# Minibinder designs against an HTH merR-type domain protein

The target is an HTH merR-type domain-containing protein from unclassified Chloroflexota.

Target sequence: MNWKDWKASEYEKPLFTRSVAARLARVSVEFLTQCEQERLVESQIMRGGDRGLSRRDIHHLARIRRLQEDLELDMPAVEVVLRLRQRVIELLRMLDEMERVMANREEELIAEIRALQRRMAEEIPWEKDER

Starting binder: DDDDSDINIKIVDVIARILFGSDDKDEVEEIIEAAKAGDGKKVVKLVKKLIKKNKISSPLGKLLVKLMVVNLLDIADGANDDEIDKEE

Modelled complex:
């Protein structure tokens, strides 16, 4: 449980220099520069002041490479697919949150029903302010 | 990375529902299991079979297939996280 929250924090930290990130994503530094210019990737300031990229950025670069080189998309089409992917992720996160809210409300309703059942067994007095 | 694999699976499921509806649910699960096993050749083979069966030819349909395939290949390449960790 908690390791996923910790790993998510580390996943987005800019721990890799631009040259290391490019190598890990199996792209040239020139390709990385192009992606930065088109705002597909944004480097961040590392500890120590240099610009760096996160593990998430490396996976993102690899995804851009696959779309362009393996699936033969031009850069405008890559942008459309990446935007669509992001919209799907956002919707999935909204669904997860809705499921959590509904589960919490279900627990609250069960607790209210049990409280009412106890009050009825005790001949619950009727109050106009039920707090 | 299991967290990345989970989101990629969810994306595949959504795209597959858009492209194929519920009619090919068993085939989509077979594709996801092939990706989890790292079998990229089987993934491509099974995806091509579904594309042909469902006659996917529109430009949007083709882009959605590419989104689905890139996420499936991310799942199959999940062991590459070891290479990234080695560079730290």
């Amino acid at each position: 449980m908690n390791w996923k929250d910790w790993k998510a924090s580390e996943y987005e930290k800019p721990l890799f220099t631009r040259s290391v990130a490019a190598r890990l994503a199996r792209v040239s530094v020139e390709f990385l520069t192009q992606c930065e210019q088109e705002r597909l990737v944004e480097s961040q300031i590392m500890r120590g002041g240099d610009r760096g990229l996160s593990r998430r950025d490396i996976h993102h670069l690899a995804r851009i490479r696959r779309l362009q080189e393996d699936l033969e998309l031009d850069m405008p089409a890559v942008e459309v697919v990446l935007r669509l992917r992001q919209r799907v992720i956002e919707l999935l996160r909204m669904l997860d949150e809705m499921e959590r809210v509904m589960a919490n409300r279900e627990e609250e309703l069960i607790a209210e029903i049990r409280a009412l059942q106890r009050r009825m067994a005790e001949e619950i007095p009727w109050e106009k302010d039920e707090r | 990375d299991d967290d990345d694999s989970d989101i990629n699976i969810k994306i595949v499921d959504v795209i597959a529902r858009i492209l194929f509806g519920s009619d090919d649910k068993d085939e989509v699960e077979e594709i996801i299991e092939a990706a989890k096993a790292g079998d990229g050749k089987k993934v491509v083979k099974l995806v091509k079979k579904l594309i042909k069966k469902n006659k996917i030819s529109s430009p949007l349909g083709k882009l959605l297939v590419k989104l689905m395939v890139v996420n499936l290949l991310d799942i199959a390449d999940g062991a590459n996280d070891d290479e990234i960790d080695k560079e730290e």

All structures and binding outcomes here are computational predictions, and none has been measured.

1. D3→E / K10→S / K66→R is disfavored by the calculation relative to the parent, meaning the best design so far, here the starting binder. In the parent, K10 on helix 1 forms a salt bridge with target D96, K66 on helix 4 rests against target L71 and L73, and loop residue D3 has no steady contact. Serine cannot keep the salt bridge, and arginine puts a larger charged group beside the leucines. Either could matter, but the variant has no reliable bound structure to check.

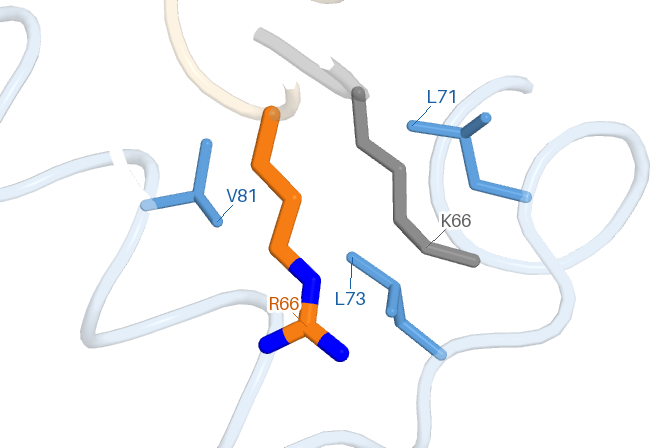
Binder mutation K66→R beside target L71, L73 and V81, with the old side chain in gray, the new one in orange and target residues in blue. Dashes in these pictures mark polar contacts in a single prediction; a bond that most other predictions lack is treated as absent in the text.

2. D4→N / L67→F / E88→D is predicted to weaken binding. The parent's L67, on helix 4, nestles against target V81, L84 and R85. Its terminal E88 touches target F16 and pairs with target R55, while D4 has no lasting partner. The variant cannot be placed with confidence. A rigid ring may fit poorly in the leucine's space, or the shorter aspartate may fall short of the arginine.

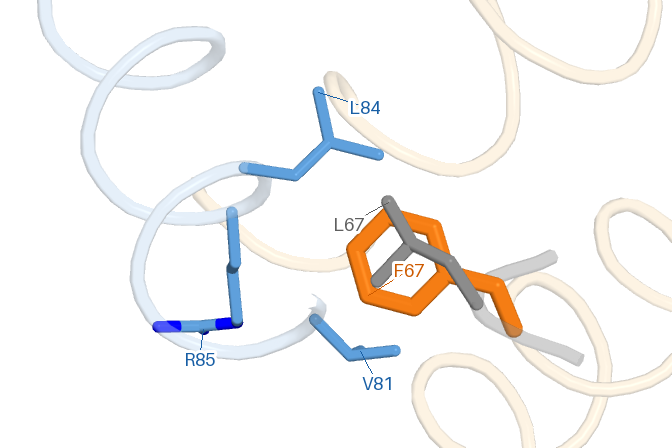
Binder L67→F with target V81, L84 and R85.

3. D3→L / K66→H / E87→D leaves predicted binding about the same. Histidine replaces the lysine lying along target L71 and L73, and aspartate shortens the tail residue that touches target L24. D3 has no steady contact to lose. The new binding mode is uncertain, so this is only weak evidence that these positions tolerate change.

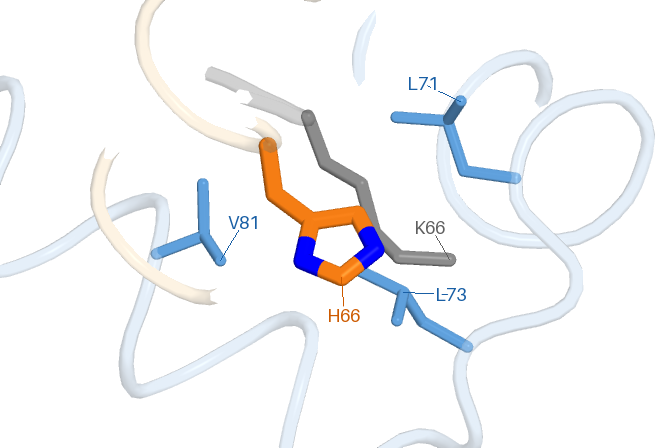
Binder K66→H with target L71, L73 and V81.

4. V14→I / L64→E is computed to be unfavorable. Both residues lie at the margin of the parent's interface, with V14 on helix 1 grazing target L92 and L64 on helix 4 grazing target L84. Such light contacts do not explain the result, and no dependable structure emerges. One possibility is that a charge at position 64 disturbs the binder's own hydrophobic packing.

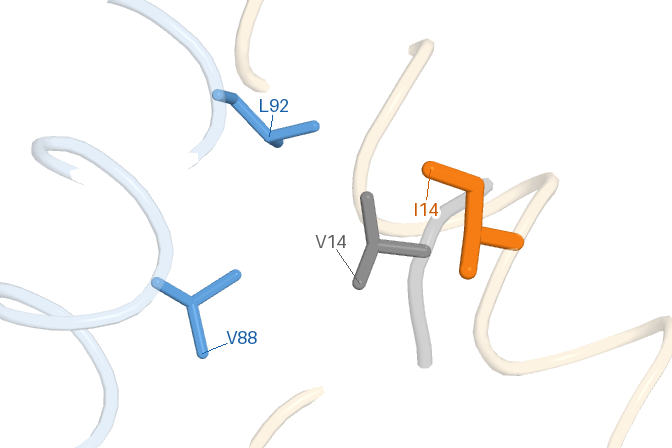
Binder V14→I with target V88 and L92.

5. N8→M / L67→M / D81→N is predicted to destabilize the complex. In the parent, N8 on helix 1 hydrogen-bonds to target R85, and loop residue D81 to target H59. Methionine gives up the polar amide at position 8, and at 67 it puts a flexible chain in place of the branched leucine against target V81, L84 and R85. The surroundings of R85 thus change from two sides, which may be costly, though the variant's placement is unresolved.

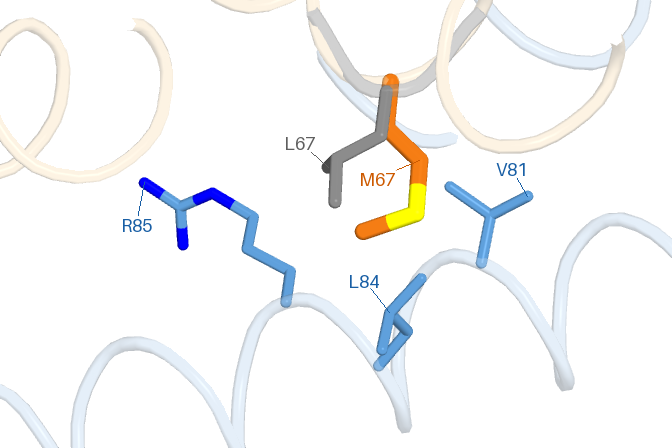
Binder L67→M, with the variant laid onto the parent's pose, beside target V81, L84 and R85.

6. The calculation disfavors N8→W / I11→V / I84→P. The parent's I11 lies against target R85, V88 and I89, and valine offers less surface to cover them. Tryptophan replaces the small amide bonded to target R85 with a large ring, while proline constrains the loop where I84 meets target R55. With no trustworthy model of this complex, the loss cannot be assigned to any one mutation.

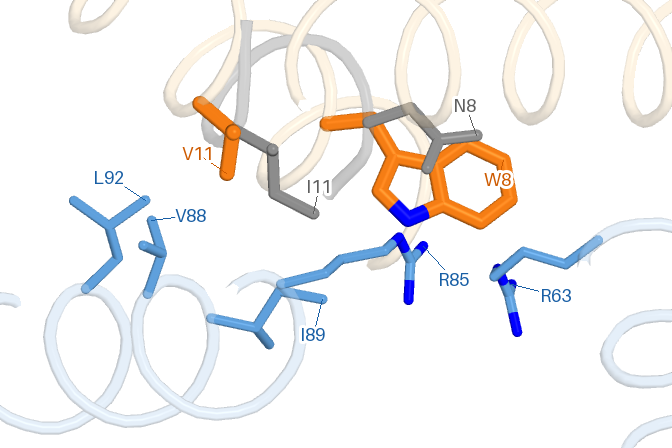
Binder I11→V and N8→W with target R63, R85, V88, I89 and L92.

7. D4→M / E83→F / E87→M is computed to be roughly neutral. All three mutations replace acidic residues in the binder's terminal loops with hydrophobic ones. Of these, only E87 has a steady contact in the parent, with target L24. The variant's position on the target is uncertain, and nothing suggests that the added nonpolar surface finds a useful partner.

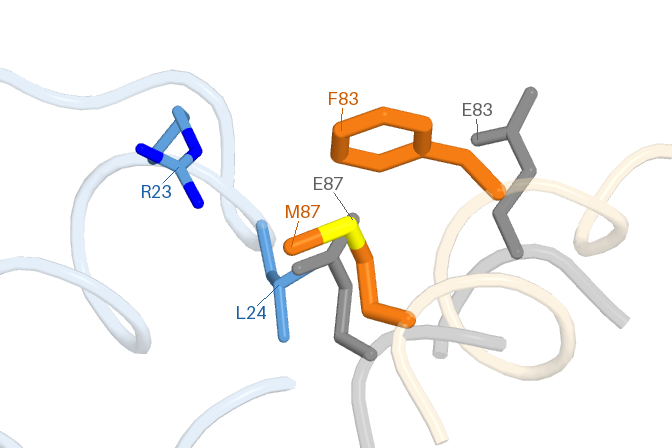
Binder E87→M and E83→F with target R23 and L24.

8. V69→I / N71→L / D77→F, all on helix 4, is predicted to weaken binding. In the parent, N71 hydrogen-bonds to target R85, D77 forms a salt bridge with target R66, and V69 just brushes target L71. Leucine and phenylalanine cannot supply those polar interactions. Leaving the arginines without these partners is a plausible cause, although the calculation settles on no clear arrangement.

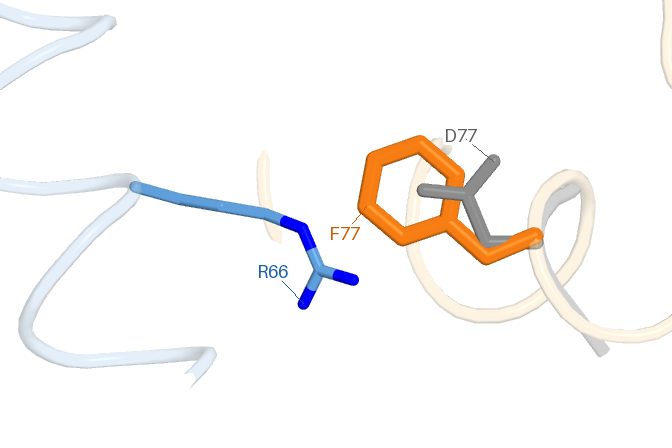
Binder D77→F, with the variant laid onto the parent's pose, beside target R66.

9. Predicted binding is essentially unchanged by K10→E / V70→G / E87→D. The charge reversal at 10 removes the salt bridge to target D96, leaving a faint contact with target L92. V70 on helix 4 sits against target R63, R66 and L67, whereas glycine only skims target L67 and L71. D87 exchanges contact with target L24 for a light touch on target R23. Binder D74 gains packing against target R63, which may offset some of this. The K10 salt bridge appears dispensable, at least in this combination.

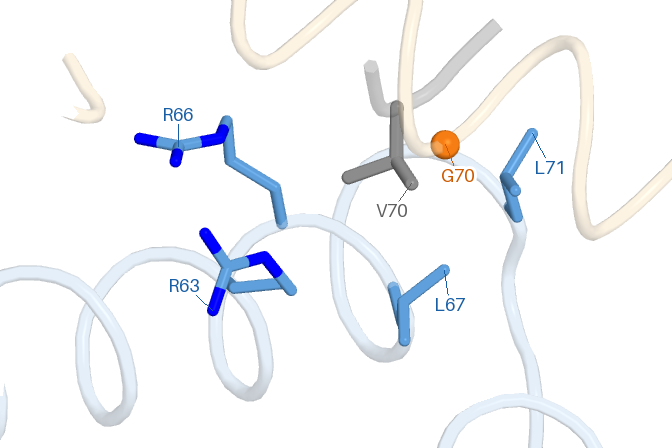
Binder V70→G with target R63, R66, L67 and L71.

10. K10→S / L63→F / I84→K is disfavored by the calculation, and its bound structure is unclear. Serine drops the pairing with target D96, but design 9 also loses it at no net cost, so the other mutations are likelier suspects. Phenylalanine may crowd the spot where L63, on helix 4, meets target V81. Lysine brings a positive charge to the loop position that contacts target R55, where it could be repelled.

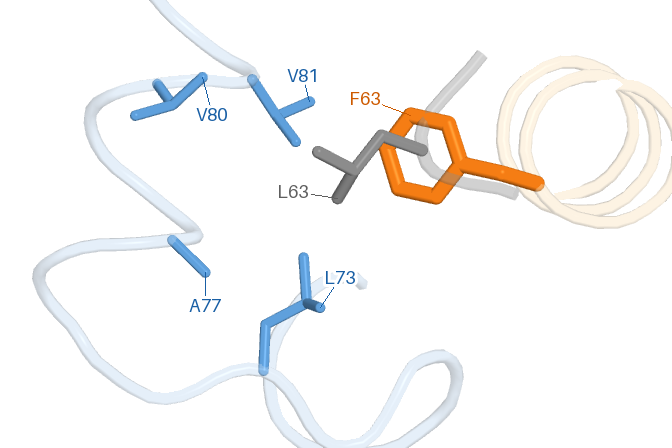
Binder L63→F with target L73, A77, V80 and V81.

11. D74→M / E83→R / E88→D is predicted to destabilize the complex. The parent's D74, on helix 4, pairs with target R63 and R66, and methionine removes that charge. In the tail, E83 has no steady partner, while E88 reaches target R55 and F16 and is shortened here as in design 2. A less acidic binder probably suits this arginine-rich surface less well, but there is no reliable structure to confirm it.

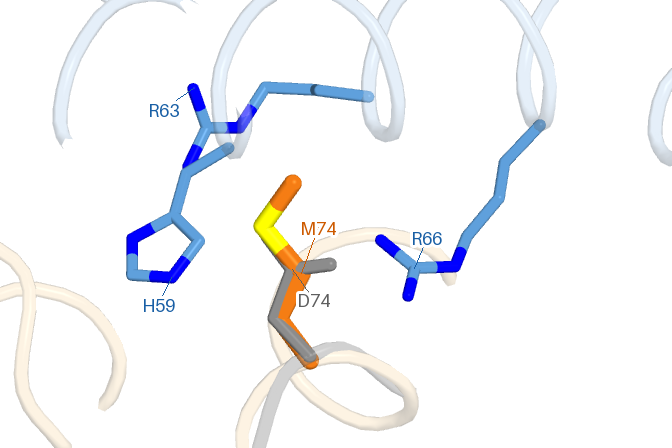
Binder D74→M, with the variant laid onto the parent's pose, beside target H59, R63 and R66.

12. L63→E / L64→Y / L67→S is computed to be unfavorable. These helix 4 leucines face a largely nonpolar stretch of the target: L63 meets V81, L64 lightly touches L84, and L67 contacts V81, L84 and R85. A carboxylate, a bulky phenol and a small hydroxyl would probably match it poorly, though the variant's pose is undetermined. Designs with phenylalanine, methionine and serine at 67 all fare worse, each with other mutations present.

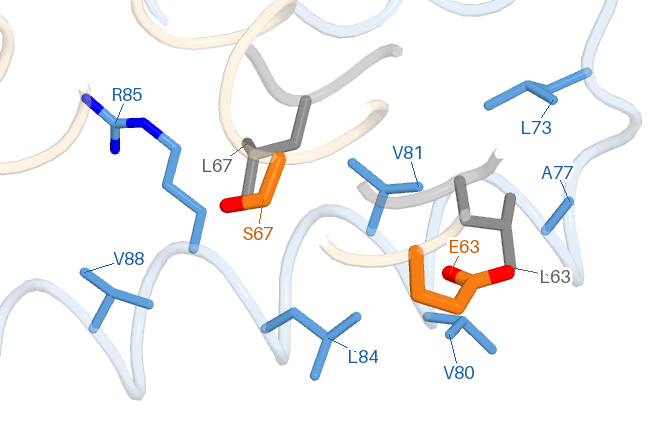
Binder L67→S and L63→E with target L73, A77, V80, V81, L84, R85 and V88.

13. V44→K / I84→L is predicted to strengthen binding, and this design becomes the parent. V44 on helix 3 has no steady target contact, but the long, positive lysine reaches target D70 and forms a salt bridge. Binder L73 also comes to rest against D70. Meanwhile the tail loosens: L84 lacks the contact that I84 makes with target R55, and binder E87 leaves target L24. The new interactions around D70 are the likelier source of the gain, although the mutations are not tested separately.

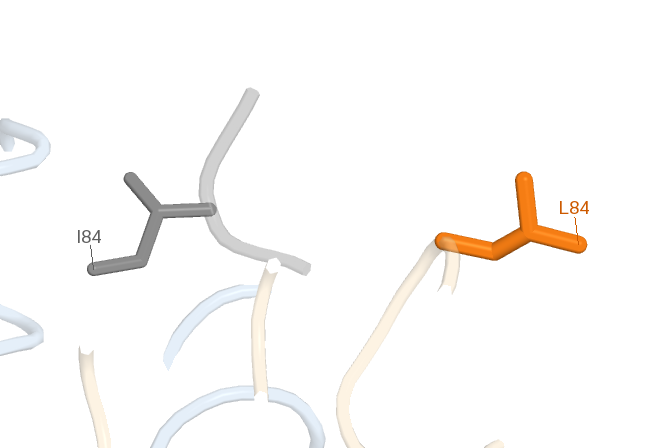
Binder I84→L, with the old binder laid onto the new pose and no target residue close enough to draw.

14. V14→A / K66→A / D74→E is strongly favored by the calculation and replaces the parent. E74 keeps the salt bridge to target R63 and lies along target R66, where D74 pairs with it by charge. A66 only lightly touches target L67, L71, L73 and V81, in place of the lysine's firmer contact with L71 and L73. A14 loses the slight contact with target L92. Elsewhere, binder V70 gains packing against target R66, and binder L63 leaves target V81. Clearing a long, charged side chain from a nonpolar patch may let helix 4 seat better, and glutamate's reach may help, but the large gain belongs to the three mutations together.

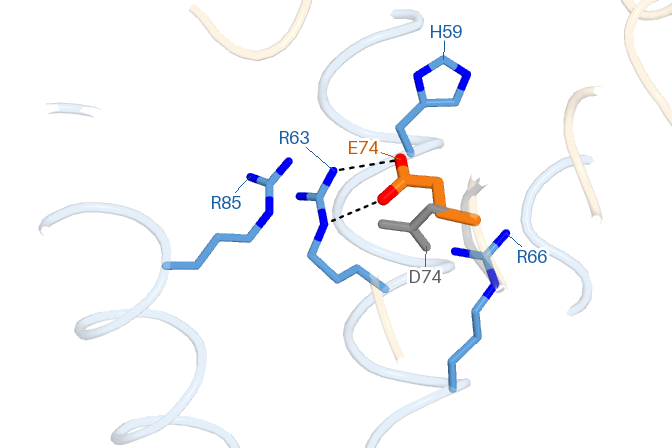
Binder D74→E with target H59, R63, R66 and R85.

15. E27→K / K86→D makes no appreciable difference to predicted binding, and the parent is kept. Position 27 is on helix 2 and position 86 is in the C-terminal loop. Neither holds a steady target contact before or after, which probably explains why these opposite charge reversals matter so little.

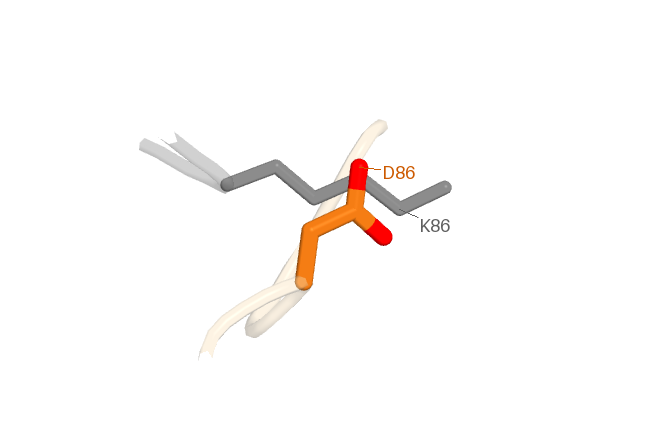
Binder K86→D, with the old binder laid onto the new pose and no target residue close enough to draw.

16. L63→H / V69→A / D81→N is predicted to stabilize the complex and is carried forward. In this parent L63 contacts target V80, and histidine spans both V80 and V81. A69 keeps the valine's contact with target L71 using less bulk. N81 brushes target R26, where D81 has no steady partner, and binder V70 loses its contact with target R63. The compact, mostly neutral imidazole may suit the valines better than the phenylalanine of design 10 or the glutamate of design 12, though no variant isolates it. D81→N also occurs in the disfavored design 5, so its own effect is unclear.

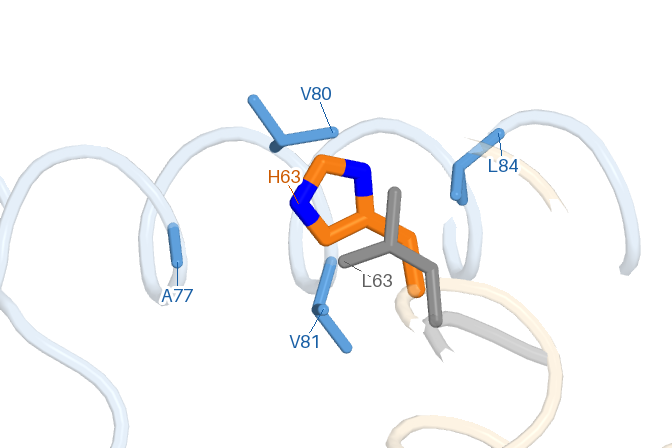
Binder L63→H with target A77, V80, V81 and L84.

17. With V70→G / K86→D, the complex is computed to be about as stable as the parent's, and the mutations are not kept. Glycine reduces the valine's packing against target R66 and L67 to glancing contacts with these and target L71. Position 86 shifts from grazing target R55 to grazing target L24. Binder D77 gains a salt bridge to target R65 and packing against target R66. As in design 9, a nearby acidic residue may compensate for the missing valine.

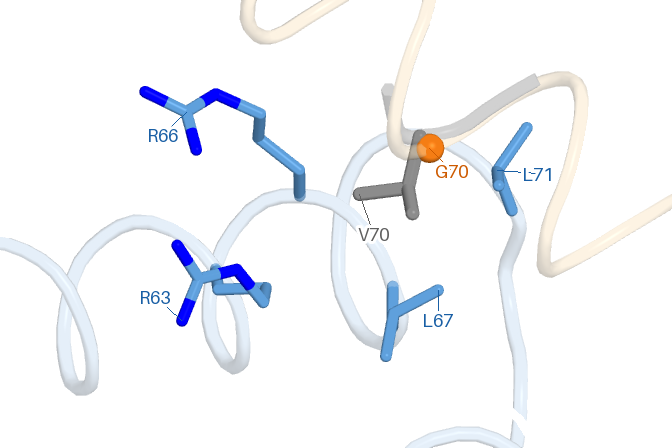
Binder V70→G with target R63, R66, L67 and L71.

The best design overall is design 16, which carries V14→A / V44→K / L63→H / K66→A / V69→A / D74→E / D81→N / I84→L. It is predicted to bind far more strongly than the starting binder, and its interface is modelled with confidence.

Final binder: DDDDSDINIKIVDAIARILFGSDDKDEVEEIIEAAKAGDGKKVKKLVKKLIKKNKISSPLGKHLVALMAVNLLEIADGANNDELDKEE

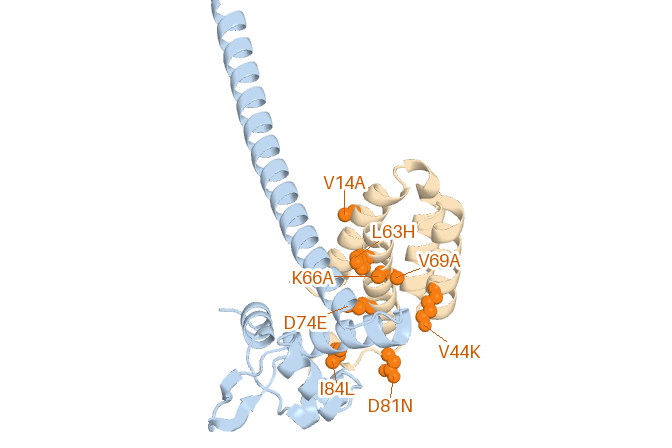
The final complex, with the target in pale blue, the binder in pale orange and side chains that differ from the start as orange spheres.

The predictions favor a binder that covers the target's nonpolar helical surface and meets the neighboring charges with opposite ones. Binder I11 lies against target R85, V88 and I89, and binder L67 against target V81, L84 and R85. Both are best left as branched hydrophobic residues. Histidine at 63 covers target V80 and V81, while alanines at 66 and 69 suffice beside target L73 and L71. Binder V70 contacts target R66 and L67, though designs with glycine there fare about as well.

Among the charges, the calculation favors acids on helix 4, with E74 pairing with target R63 and R66, and D77 with R66. It also favors a lysine at 44 for target D70, which binder L73 contacts as well. The salt bridge from K10 to target D96 persists but seems less important.

Both ends of the binder also engage in the final model. D2 pairs with target R56 and R93 and makes a backbone hydrogen bond to R85. D3 pairs with target R63 and R85, hydrogen-bonds to Y11 and touches H59. L84 lies against target L24, I58 and H59, with a backbone hydrogen bond to R55. These loop contacts vary between models and deserve less weight.

The predictions disfavor designs that replace L67, put phenylalanine or glutamate at 63 or a charge at 64, or exchange N8, N71, D74 or D77 for hydrophobic residues. Since every design combines mutations, these preferences for individual positions remain inferences.